# A helical minibinder against a Pseudomonas DUF2384 protein

Our target was a DUF2384 domain-containing protein from Pseudomonas: MDLDPKDVALFFEMAARQSLRTERERIEQITAGFEETWLMALKSAFNLSQETLATIANVSTTTLGRIKSGMVLSQVASERIDRVAQVAMLAAEVFEDESVAAQWMSRPHDLLGGVTPLSLCETELGARQVRRVLHGIEWGSAA

We started from this 93-residue minibinder: MDDGERDVAAHMELLYRKLRARGLSEEEAREAVRLLKERNPENVEIYLSAFRSAHEASRGGGQERRNALKELEVLRRKAARWVDKLVEARLSQ

This is the structural model for those sequences.
């Protein structure tokens, strides 16, 4: 499926700003809750279904429909989105192109057990596997 | 033999040729390719799996194909950089 370059670029602009924050700043943001704009940017960039987005937000699809401008996300959802952002930035660095990185994260990979990198980012252990693959593509990068 | 295996063989031939271009003899280049596979089995498997995945995606159409072709180009370039490092290490022995 084709992804909208403008939506992908917006997500990566947000992720780039996030990657410049210290770990302390990221902890503070996650604890306070990310703004709902992060969830919408993620949905648009990766063309996610309502079901997938509800899973990331850790709510039902009914509850998802009630998340409005100005609301903040749960700590669980915020941590997941932060993880996706960090993995996306690494993928963009490895593949040297945001559109390539987004497509790669949306594609199932046999090495990852036939699932998408995006879906693995729901957990820290899954994201570690994604990072391991990305570093391996760099041929012995210092991780 | 599937397309992924043919692509792997072609890519190993490219690595061999790059090593020869950097001054290694036929024997040295062949040995370097062999040692690459033997000493880095996980990294080689990750790279080849990534290459196969991108190659399969490039058979599609539209933006997906264009991105997969870019992905393949990046993968080839990273392998070439690793070849350069192997040559440099051998010349410093």
């Amino acid at each position: 499926m084709d992804l909208d370059p403008k939506d992908v670029a917006l997500f990566f602009e947000m992720a780039a700003r996030q990657s410049l924050r210290t770990e302390r700043e990221r902890i503070e943001q996650i604890t306070a809750g990310f703004e709902e704009t992060w969830l919408m940017a993620l949905k648009s960039a990766f063309n996610l279904s309502q079901e997938t987005l509800a899973t990331i937000a850790n709510v039902s699809t009914t509850t998802l429909g009630r998340i409005k401008s100005g609301m903040v996300l749960s700590q669980v959802a915020s941590e997941r989105i932060d993880r996706v952002a960090q993995v996306a930035m690494l993928a963009a660095e490895v593949f040297e192109d945001e559109s390539v990185a987004a497509q790669w994260m949306s594609r199932p990979h046999d090495l990852l057990g036939g699932v998408t990198p995006l879906s693995l980012c729901e957990t820290e252990l899954g994201a570690r596997q994604v990072r391991r693959v990305l570093h391996g593509i760099e041929w012995g990068s210092a991780a | 033999m599937d397309d992924g295996e043919r692509d792997v063989a072609a890519h190993m031939e490219l690595l061999y040729r790059k090593l020869r271009a950097r001054g290694l003899s036929e024997e040295e280049a062949r040995e370097a390719v062999r040692l690459l596979k033997e000493r880095n089995p996980e990294n080689v498997e990750i790279y080849l799996s990534a290459f196969r995945s991108a190659h399969e995606a490039s058979r599609g159409g539209g933006q997906e194909r264009r991105n997969a072709l870019k992905e393949l180009e990046v993968l080839r370039r990273k392998a070439a950089r690793w070849v350069d490092k192997l040559v440099e290490a051998r010349l410093s022995q």

Every structure and binding effect here was inferred by computation, and none was observed in an experiment.

Let's look at the site. The binder lay against the target mainly through its third and fourth helices. The target offered a hydrophobic patch around Phe95, Val100 and Ile137, bordered by the charged Glu96, Asp97, Arg107 and Glu138, with Leu111 and Trp139 farther out. A script chose the mutations, all in the binder, and each mutant was compared with the working design, meaning the best one so far.

## The hydrophobic patch and its rim

We began with Ile46Ala, in helix 3, where the isoleucine rested on the target's Leu111, Val133 and Gly136. With this mutation, the predicted association seemed to hold. Alanine let go of Leu111 but kept the other partners, so the larger side chain was apparently dispensable. We stayed with the starting design.

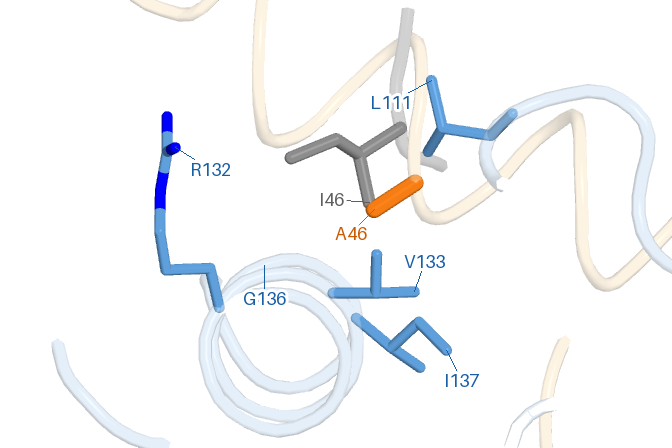
Ile46Ala is shown beside the target's Leu111, Val133 and Gly136, with the old side chain in gray, the new one in orange and target residues in blue. Dashes in these pictures mark polar contacts in a single prediction; the discussion ignores those that don't recur across predictions.

Next came Glu42Asp, Glu71Ala and Arg81Trp. Glu42 had formed a salt bridge with the target's Arg132, Glu71 had bridged to Arg107 while lying against Phe95 and Val100, and Arg81 had only grazed Glu96. Following these mutations, the binder was predicted to bind more weakly, and we dropped them. Asp42 hardly reached Arg132, Ala71 kept only Phe95, and Trp81 found no stable partner. The binder's Ser53 also lost its hydrogen bonds to the target's Arg107 and His109. Losing the original salt bridges was a plausible cause, though no mutation was isolated.

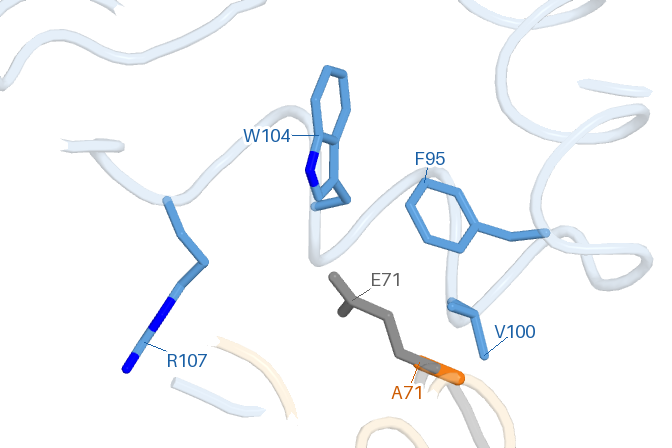
Glu71Ala is shown with the target's Phe95, Val100, Trp104 and Arg107.

Val74Phe changed a helix 4 residue that sat on the target's Phe95. The calculation flagged a possible affinity loss, and we kept valine. The ring reached the target's Val94 and Ile137 as well, but the binder's Lys78 came off Val94 and its Tyr47 off Trp139. The extra bulk probably displaced neighbours that already fitted.

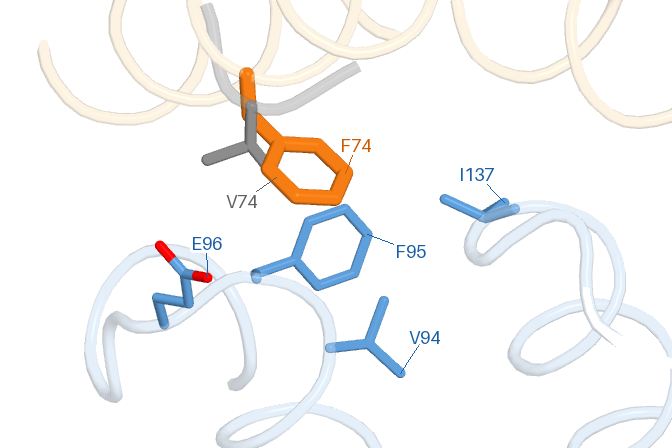
Val74Phe is shown with the target's Val94, Phe95, Glu96 and Ile137.

Then we had Ala50Gly, Asn67Gln and Lys78Leu. Ala50 had touched the target's Ile137, and Asn67 its Ser99, Val100 and Gln103. Lys78 had lain across Val94 and Ile137, with a hydrogen bond to the Val94 backbone and a salt bridge to Glu138. Checked in silico, this looked like a large downgrade, and it was discarded. No reliable pose emerged, leaving no new contacts to read. Leucine cannot make lysine's polar bonds, but we couldn't assign the blame.

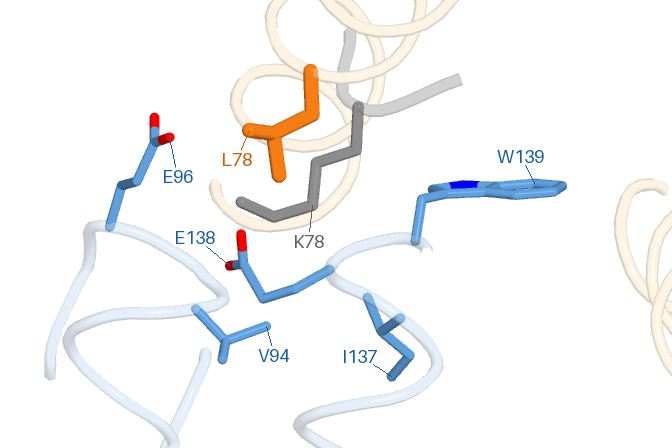
Lys78Leu, overlaid on the earlier design's pose, is shown with the target's Val94, Glu96, Ile137 and Glu138.

## The outer contacts of helices 3 and 4

Glu64Ala removed a helix 4 side chain that hydrogen-bonded to the backbone of the target's Met1. Seemingly, this mutant's computed affinity matched that of the working design, which stayed in place. Alanine merely brushed the target's Asp2 and Gln103. A bond to a chain end, likely mobile and exposed to water, may have been worth little.

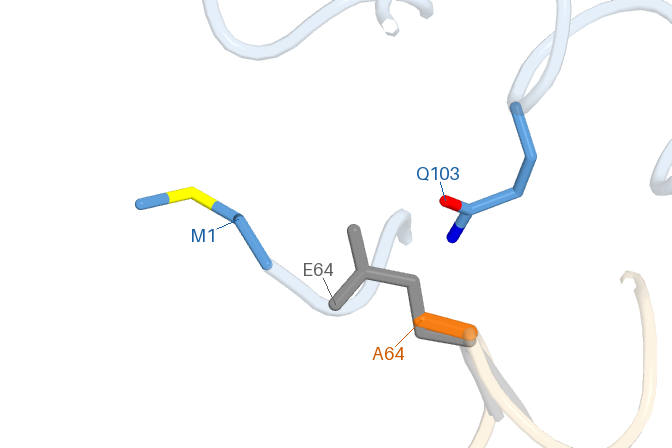
Glu64Ala is shown with the target's Met1 and Gln103.

The next mutant combined Tyr47Trp, Asn67Leu and Arg90Tyr. Tyr47 had leaned on the target's Trp139, Asn67 on Ser99, Val100 and Gln103, and Arg90 had no lasting contact. With these mutations, the predicted association improved greatly, and this became the working design. Trp47 settled against the target's Ile137, Leu67 kept asparagine's partners, and Tyr90 still made no lasting contact. A broad indole on an exposed isoleucine could bury useful hydrophobic surface, but the gain belonged to the set as a whole.

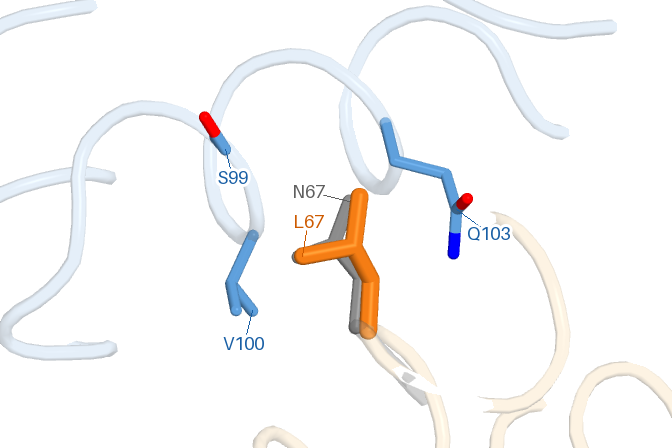
Asn67Leu is shown with the target's Ser99, Val100 and Gln103.

## Around the target's Arg107 and Leu111

On that background came Glu42Leu, Glu71Trp and Lys78Trp. Glu42 now only skimmed the target's Arg132, Glu71 held Phe95, Val100 and Arg107, and Lys78 touched Val94 and bridged to Glu96 and Glu138. Following these mutations, modelled binding was much weaker, so none was kept. Leu42 had no stable partner. Trp71 spread across the target's Phe95, Val100, Gln103, Trp104, Arg107 and His109, while Trp78 met the Val94 backbone, Ile137 and Glu138. The added surface apparently didn't make up for the lost salt bridges and the lost bond from the binder's Ser53 to the target's Arg107.

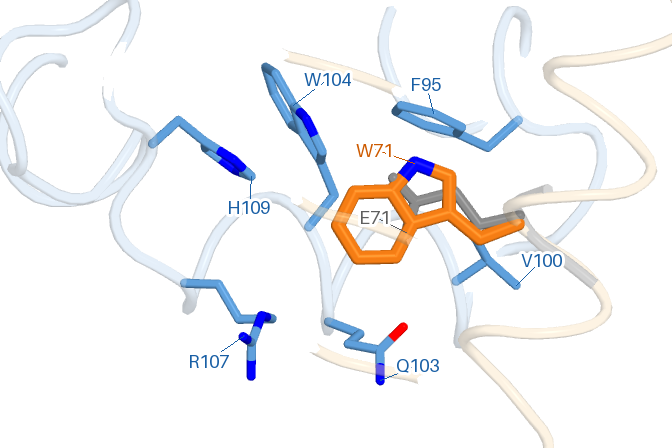
Glu71Trp is shown with the target's Phe95, Val100, Trp104, Arg107 and His109.

Leu75Lys altered a helix 4 residue nestled against the target's Phe95 and Ile137. It was flagged as a possible affinity loss, and leucine stayed. Lysine kept Phe95, gave up Ile137 and brought its positive charge close to the target's Arg107. Poorer hydrophobic packing and charge repulsion probably both contributed.

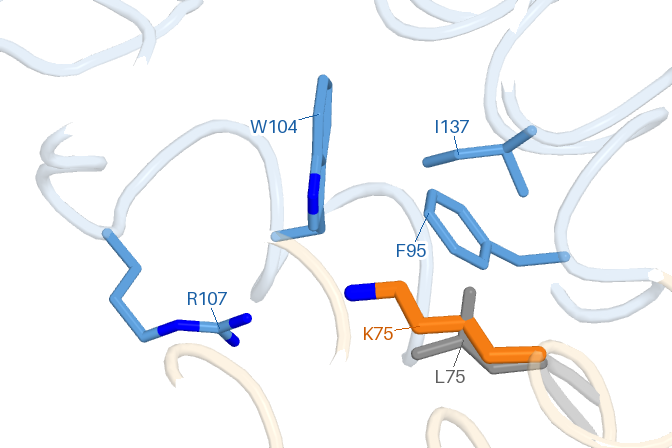
Leu75Lys is shown with the target's Phe95, Trp104, Arg107 and Ile137.

Ile46Asn took us back to helix 3, where isoleucine now touched the target's Leu111 and Gly136. In silico, it looked like a wash and wasn't adopted. Asparagine retained only Leu111. Since both alanine and a polar amide were tolerated, this position seemed to depend little on hydrophobic bulk.

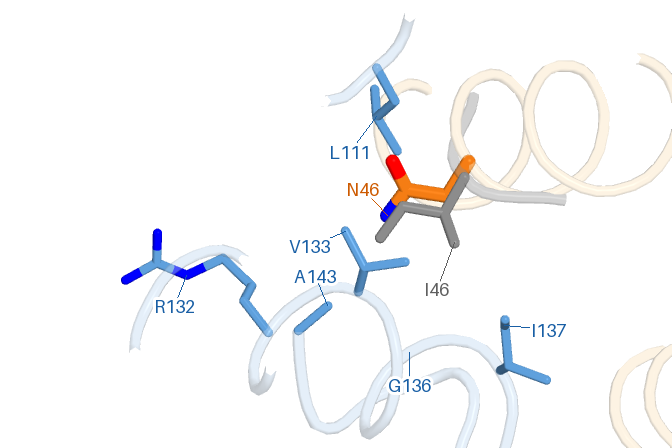
Ile46Asn is shown with the target's Leu111, Val133, Gly136 and Ile137.

Ala54Val, Gln63Arg and Glu71Asp arrived together. Ala54 had just grazed the target's Arg107, Gln63 had touched Asp2 and bonded to the Leu3 backbone, and Glu71 had held Phe95, Val100 and Arg107. This mutant's predicted affinity appeared far lower than the working design's, and we set it aside. It gave no trustworthy pose. Aspartate keeps the charge but shortens the reach, and valine adds a branch near the target's Arg107, so either might have hurt, as might the new arginine.

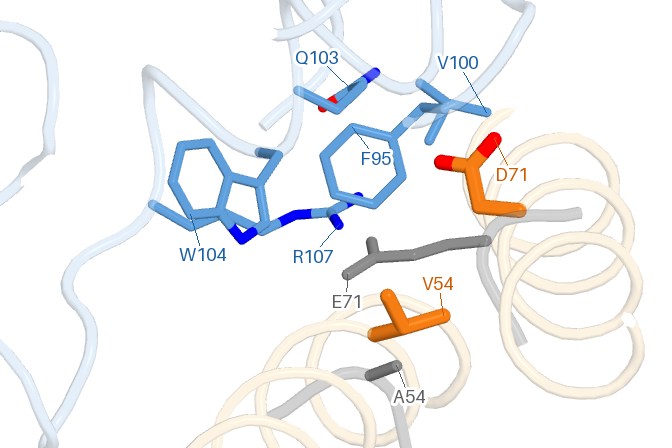
Glu71Asp and Ala54Val are shown with the target's Phe95, Val100, Trp104 and Arg107.

## The target's tail and the face of helix 3

Asn43Gln lengthened a helix 3 side chain that was only just in touch with the target's Trp139 and Gly140. With this mutation, the computed association improved, and the mutant became the working design. Glutamine hydrogen-bonded to the backbone of the target's Gly136 and Ser141 and lay against Gly136 and Gly140. The binder's Arg39 and Asn40 also gained bonds to the backbone of the target's Ala143. One extra methylene apparently brought the amide within reach and helped secure the tail.

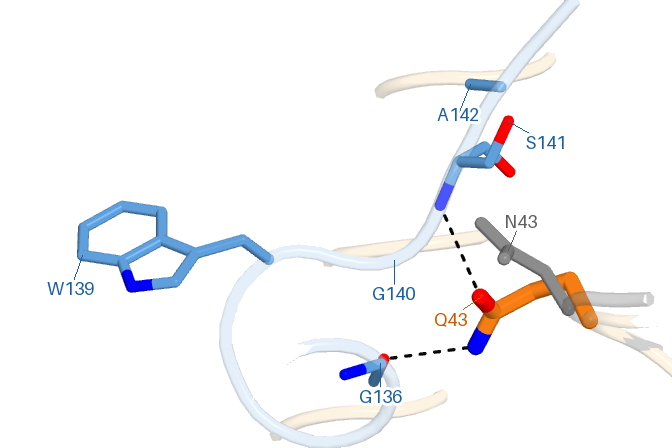
Asn43Gln is shown with the target's Gly136, Trp139, Gly140 and Ser141.

We then saw Trp47Met, Ala50Phe and Glu64Ser. Trp47 had rested on the target's Ile137, Ala50 had barely reached it, and Glu64 had lain against Gln103, bonding through its backbone. Following these mutations, the binder was expected to bind more weakly, and we left them behind. Met47 turned to the target's Trp139, Phe50 pushed in among Phe95, Trp104, Val133 and Ile137, and Ser64 bonded to Gln103. The binder's Arg39 and Asn40 released the target's tail. Crowding at position 50 or loss of the indole could each have been responsible.

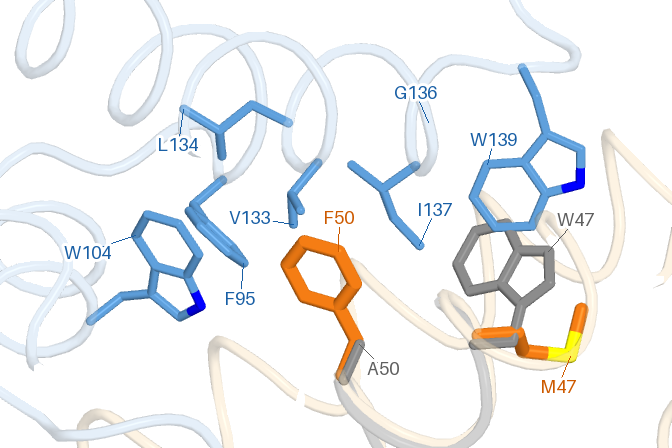
Ala50Phe and Trp47Met are shown with the target's Phe95, Trp104, Val133, Ile137 and Trp139.

Another mutant carried Ile46Leu, Ala50Gly and Arg81Gln. Ile46 had touched the target's Leu111 and Gly136, Ala50 had skimmed Ile137, and Arg81 had no regular partner. The prediction flagged little change in affinity, so the working design stood. Leu46 added the target's Ile137, while Gly50 and Gln81 made no lasting contact. Glycine was therefore tolerable here, which made it a less likely sole cause of the earlier downgrade.

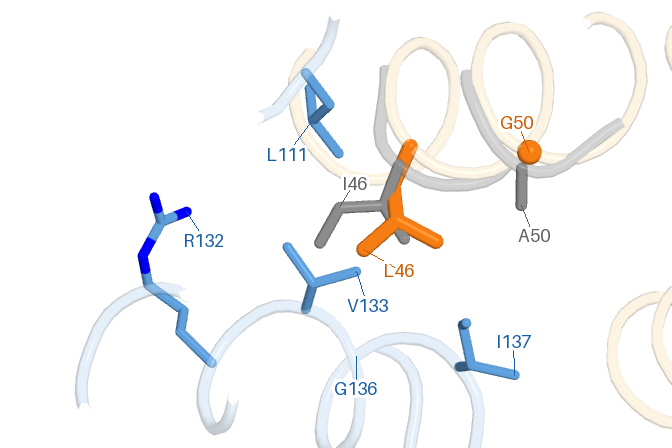
Ile46Leu and Ala50Gly are shown with the target's Leu111, Val133, Gly136 and Ile137.

## Beside the target's Val100 and Ile137

Leu67Asn restored the starting residue where leucine met the target's Ser99, Val100 and Gln103. Checked computationally, it looked like an even trade, and we kept leucine. Asparagine touched the same partners. This suggested that the earlier large gain owed little to Leu67. Trp47 was the likelier source, although it was never separated from Tyr90.

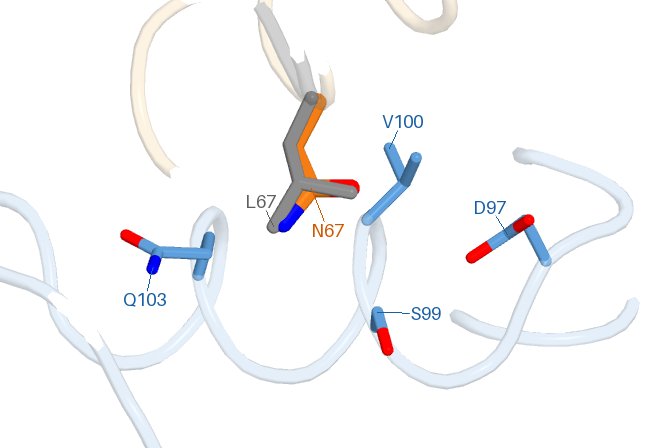
Leu67Asn is shown with the target's Ser99, Val100 and Gln103.

Ala54Tyr replaced a helix 3 methyl group that scarcely touched the target's Arg107. Seemingly, the mutant's modelled affinity was far lower, and alanine stayed. Tyrosine reached the target's Phe95, Val100 and Trp104, but the binder's Ser53 lost His109, its Ala57 lost Arg107, and its Glu64 lost the backbone bond to Gln103. The ring probably acted as a wedge. A residue with little contact may still have little room to grow.

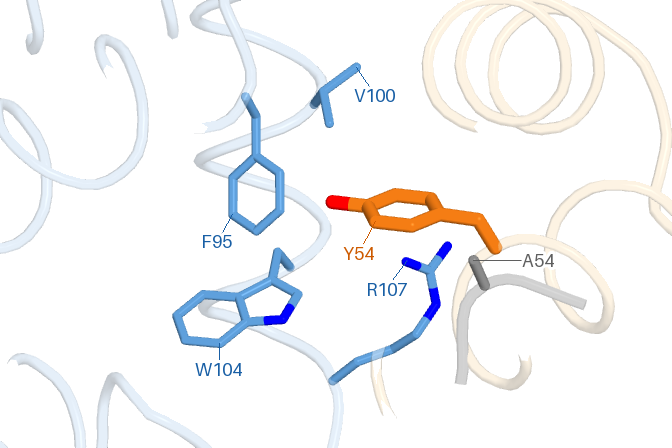
Ala54Tyr is shown with the target's Phe95, Val100, Trp104 and Arg107.

Ala50Val enlarged the residue at the fringe of the target's Ile137. With it, the predicted association seemed unchanged, and we didn't carry it forward. Valine made firmer contact with Ile137, while the binder's Ile46 slipped off the target's Gly136. There was apparently room for a small branched side chain, but no net benefit.

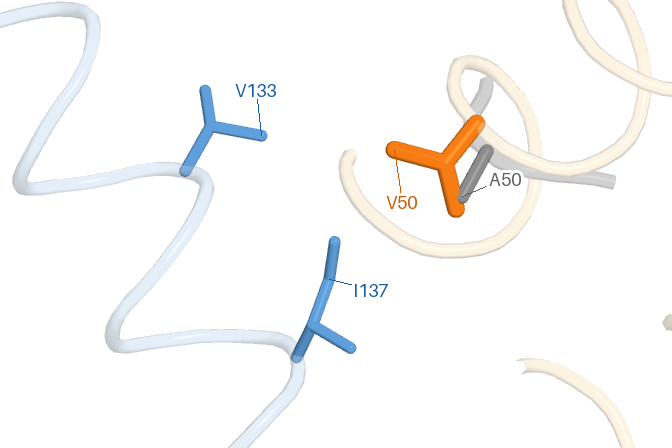
Ala50Val is shown with the target's Val133 and Ile137.

## The acidic edge and the target's chain ends

Ile46Val, Lys78His and Arg81His came as a group. Ile46 had touched the target's Leu111 and Gly136, Lys78 had lain on Val94 and Ile137 while bridging to Glu96 and Glu138, and Arg81 had been free of stable contacts. Following these mutations, the binder was predicted to bind about as strongly as before, and the working design remained. Val46 kept Leu111 and His81 stayed unengaged. His78 gave up the salt bridges but bonded to the target's Val94 backbone and touched Ile137 and Glu138. Those bridges thus seemed replaceable, so their loss alone was an unlikely explanation for the leucine and tryptophan mutants.

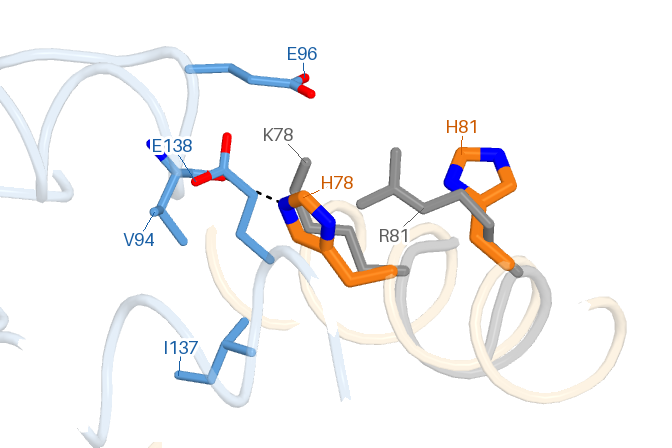
Lys78His and Arg81His are shown with the target's Val94, Glu96, Ile137 and Glu138.

We also had Glu45Gln, Glu64Val and Ala89Gln. Glu45 had brushed the target's Leu111, Glu64 had engaged Gln103, and Ala89 had grazed Ala142. The calculation flagged no real change in affinity, and these weren't retained. Gln45 still only brushed Leu111, Val64 moved to the target's Met1, and Gln89 touched Ala142 and bonded to the Ala143 backbone. The contacts didn't explain why this extra hold on the tail brought no gain.

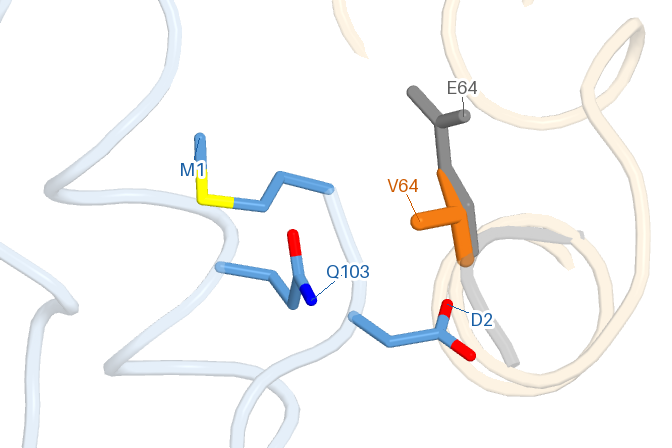
Glu64Val is shown with the target's Met1, Asp2 and Gln103.

## The whole interface

The best design carried Asn43Gln, Tyr47Trp, Asn67Leu and Arg90Tyr. It had a confidently modelled interface and was predicted to bind far better than the starting design.

Its sequence was: MDDGERDVAAHMELLYRKLRARGLSEEEAREAVRLLKERNPEQVEIWLSAFRSAHEASRGGGQERRLALKELEVLRRKAARWVDKLVEAYLSQ

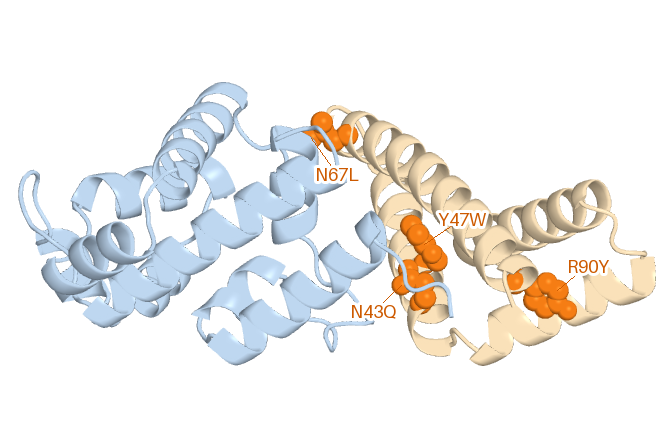
The final complex is shown with the target in pale blue, the binder in pale orange and side chains that differ from the start as orange spheres.

So what did this target want? The predictions favored modest hydrophobic side chains, the binder's Val74 and Leu75, over the target's Phe95, with Leu75 and probably Trp47 covering Ile137. They favored glutamine at binder position 43 to reach the backbone of the target's Gly136 and Ser141.

Around the target's Arg107 and His109, they favored keeping the binder's Ser53, Ala54 and Ala57, along with Glu71. Every mutant that changed Glu71 was predicted to be worse, though it was never changed alone. Binder position 78 suited a polar hydrogen-bond donor, lysine or histidine. Positions 46, 64 and 67 were forgiving, and position 50 accepted small residues.

The predictions argued against aromatic rings at binder positions 54 and 74, possibly also at 50 and 71, and against a positive charge at 75. In these models, a large side chain that gained contacts often cost its neighbours theirs.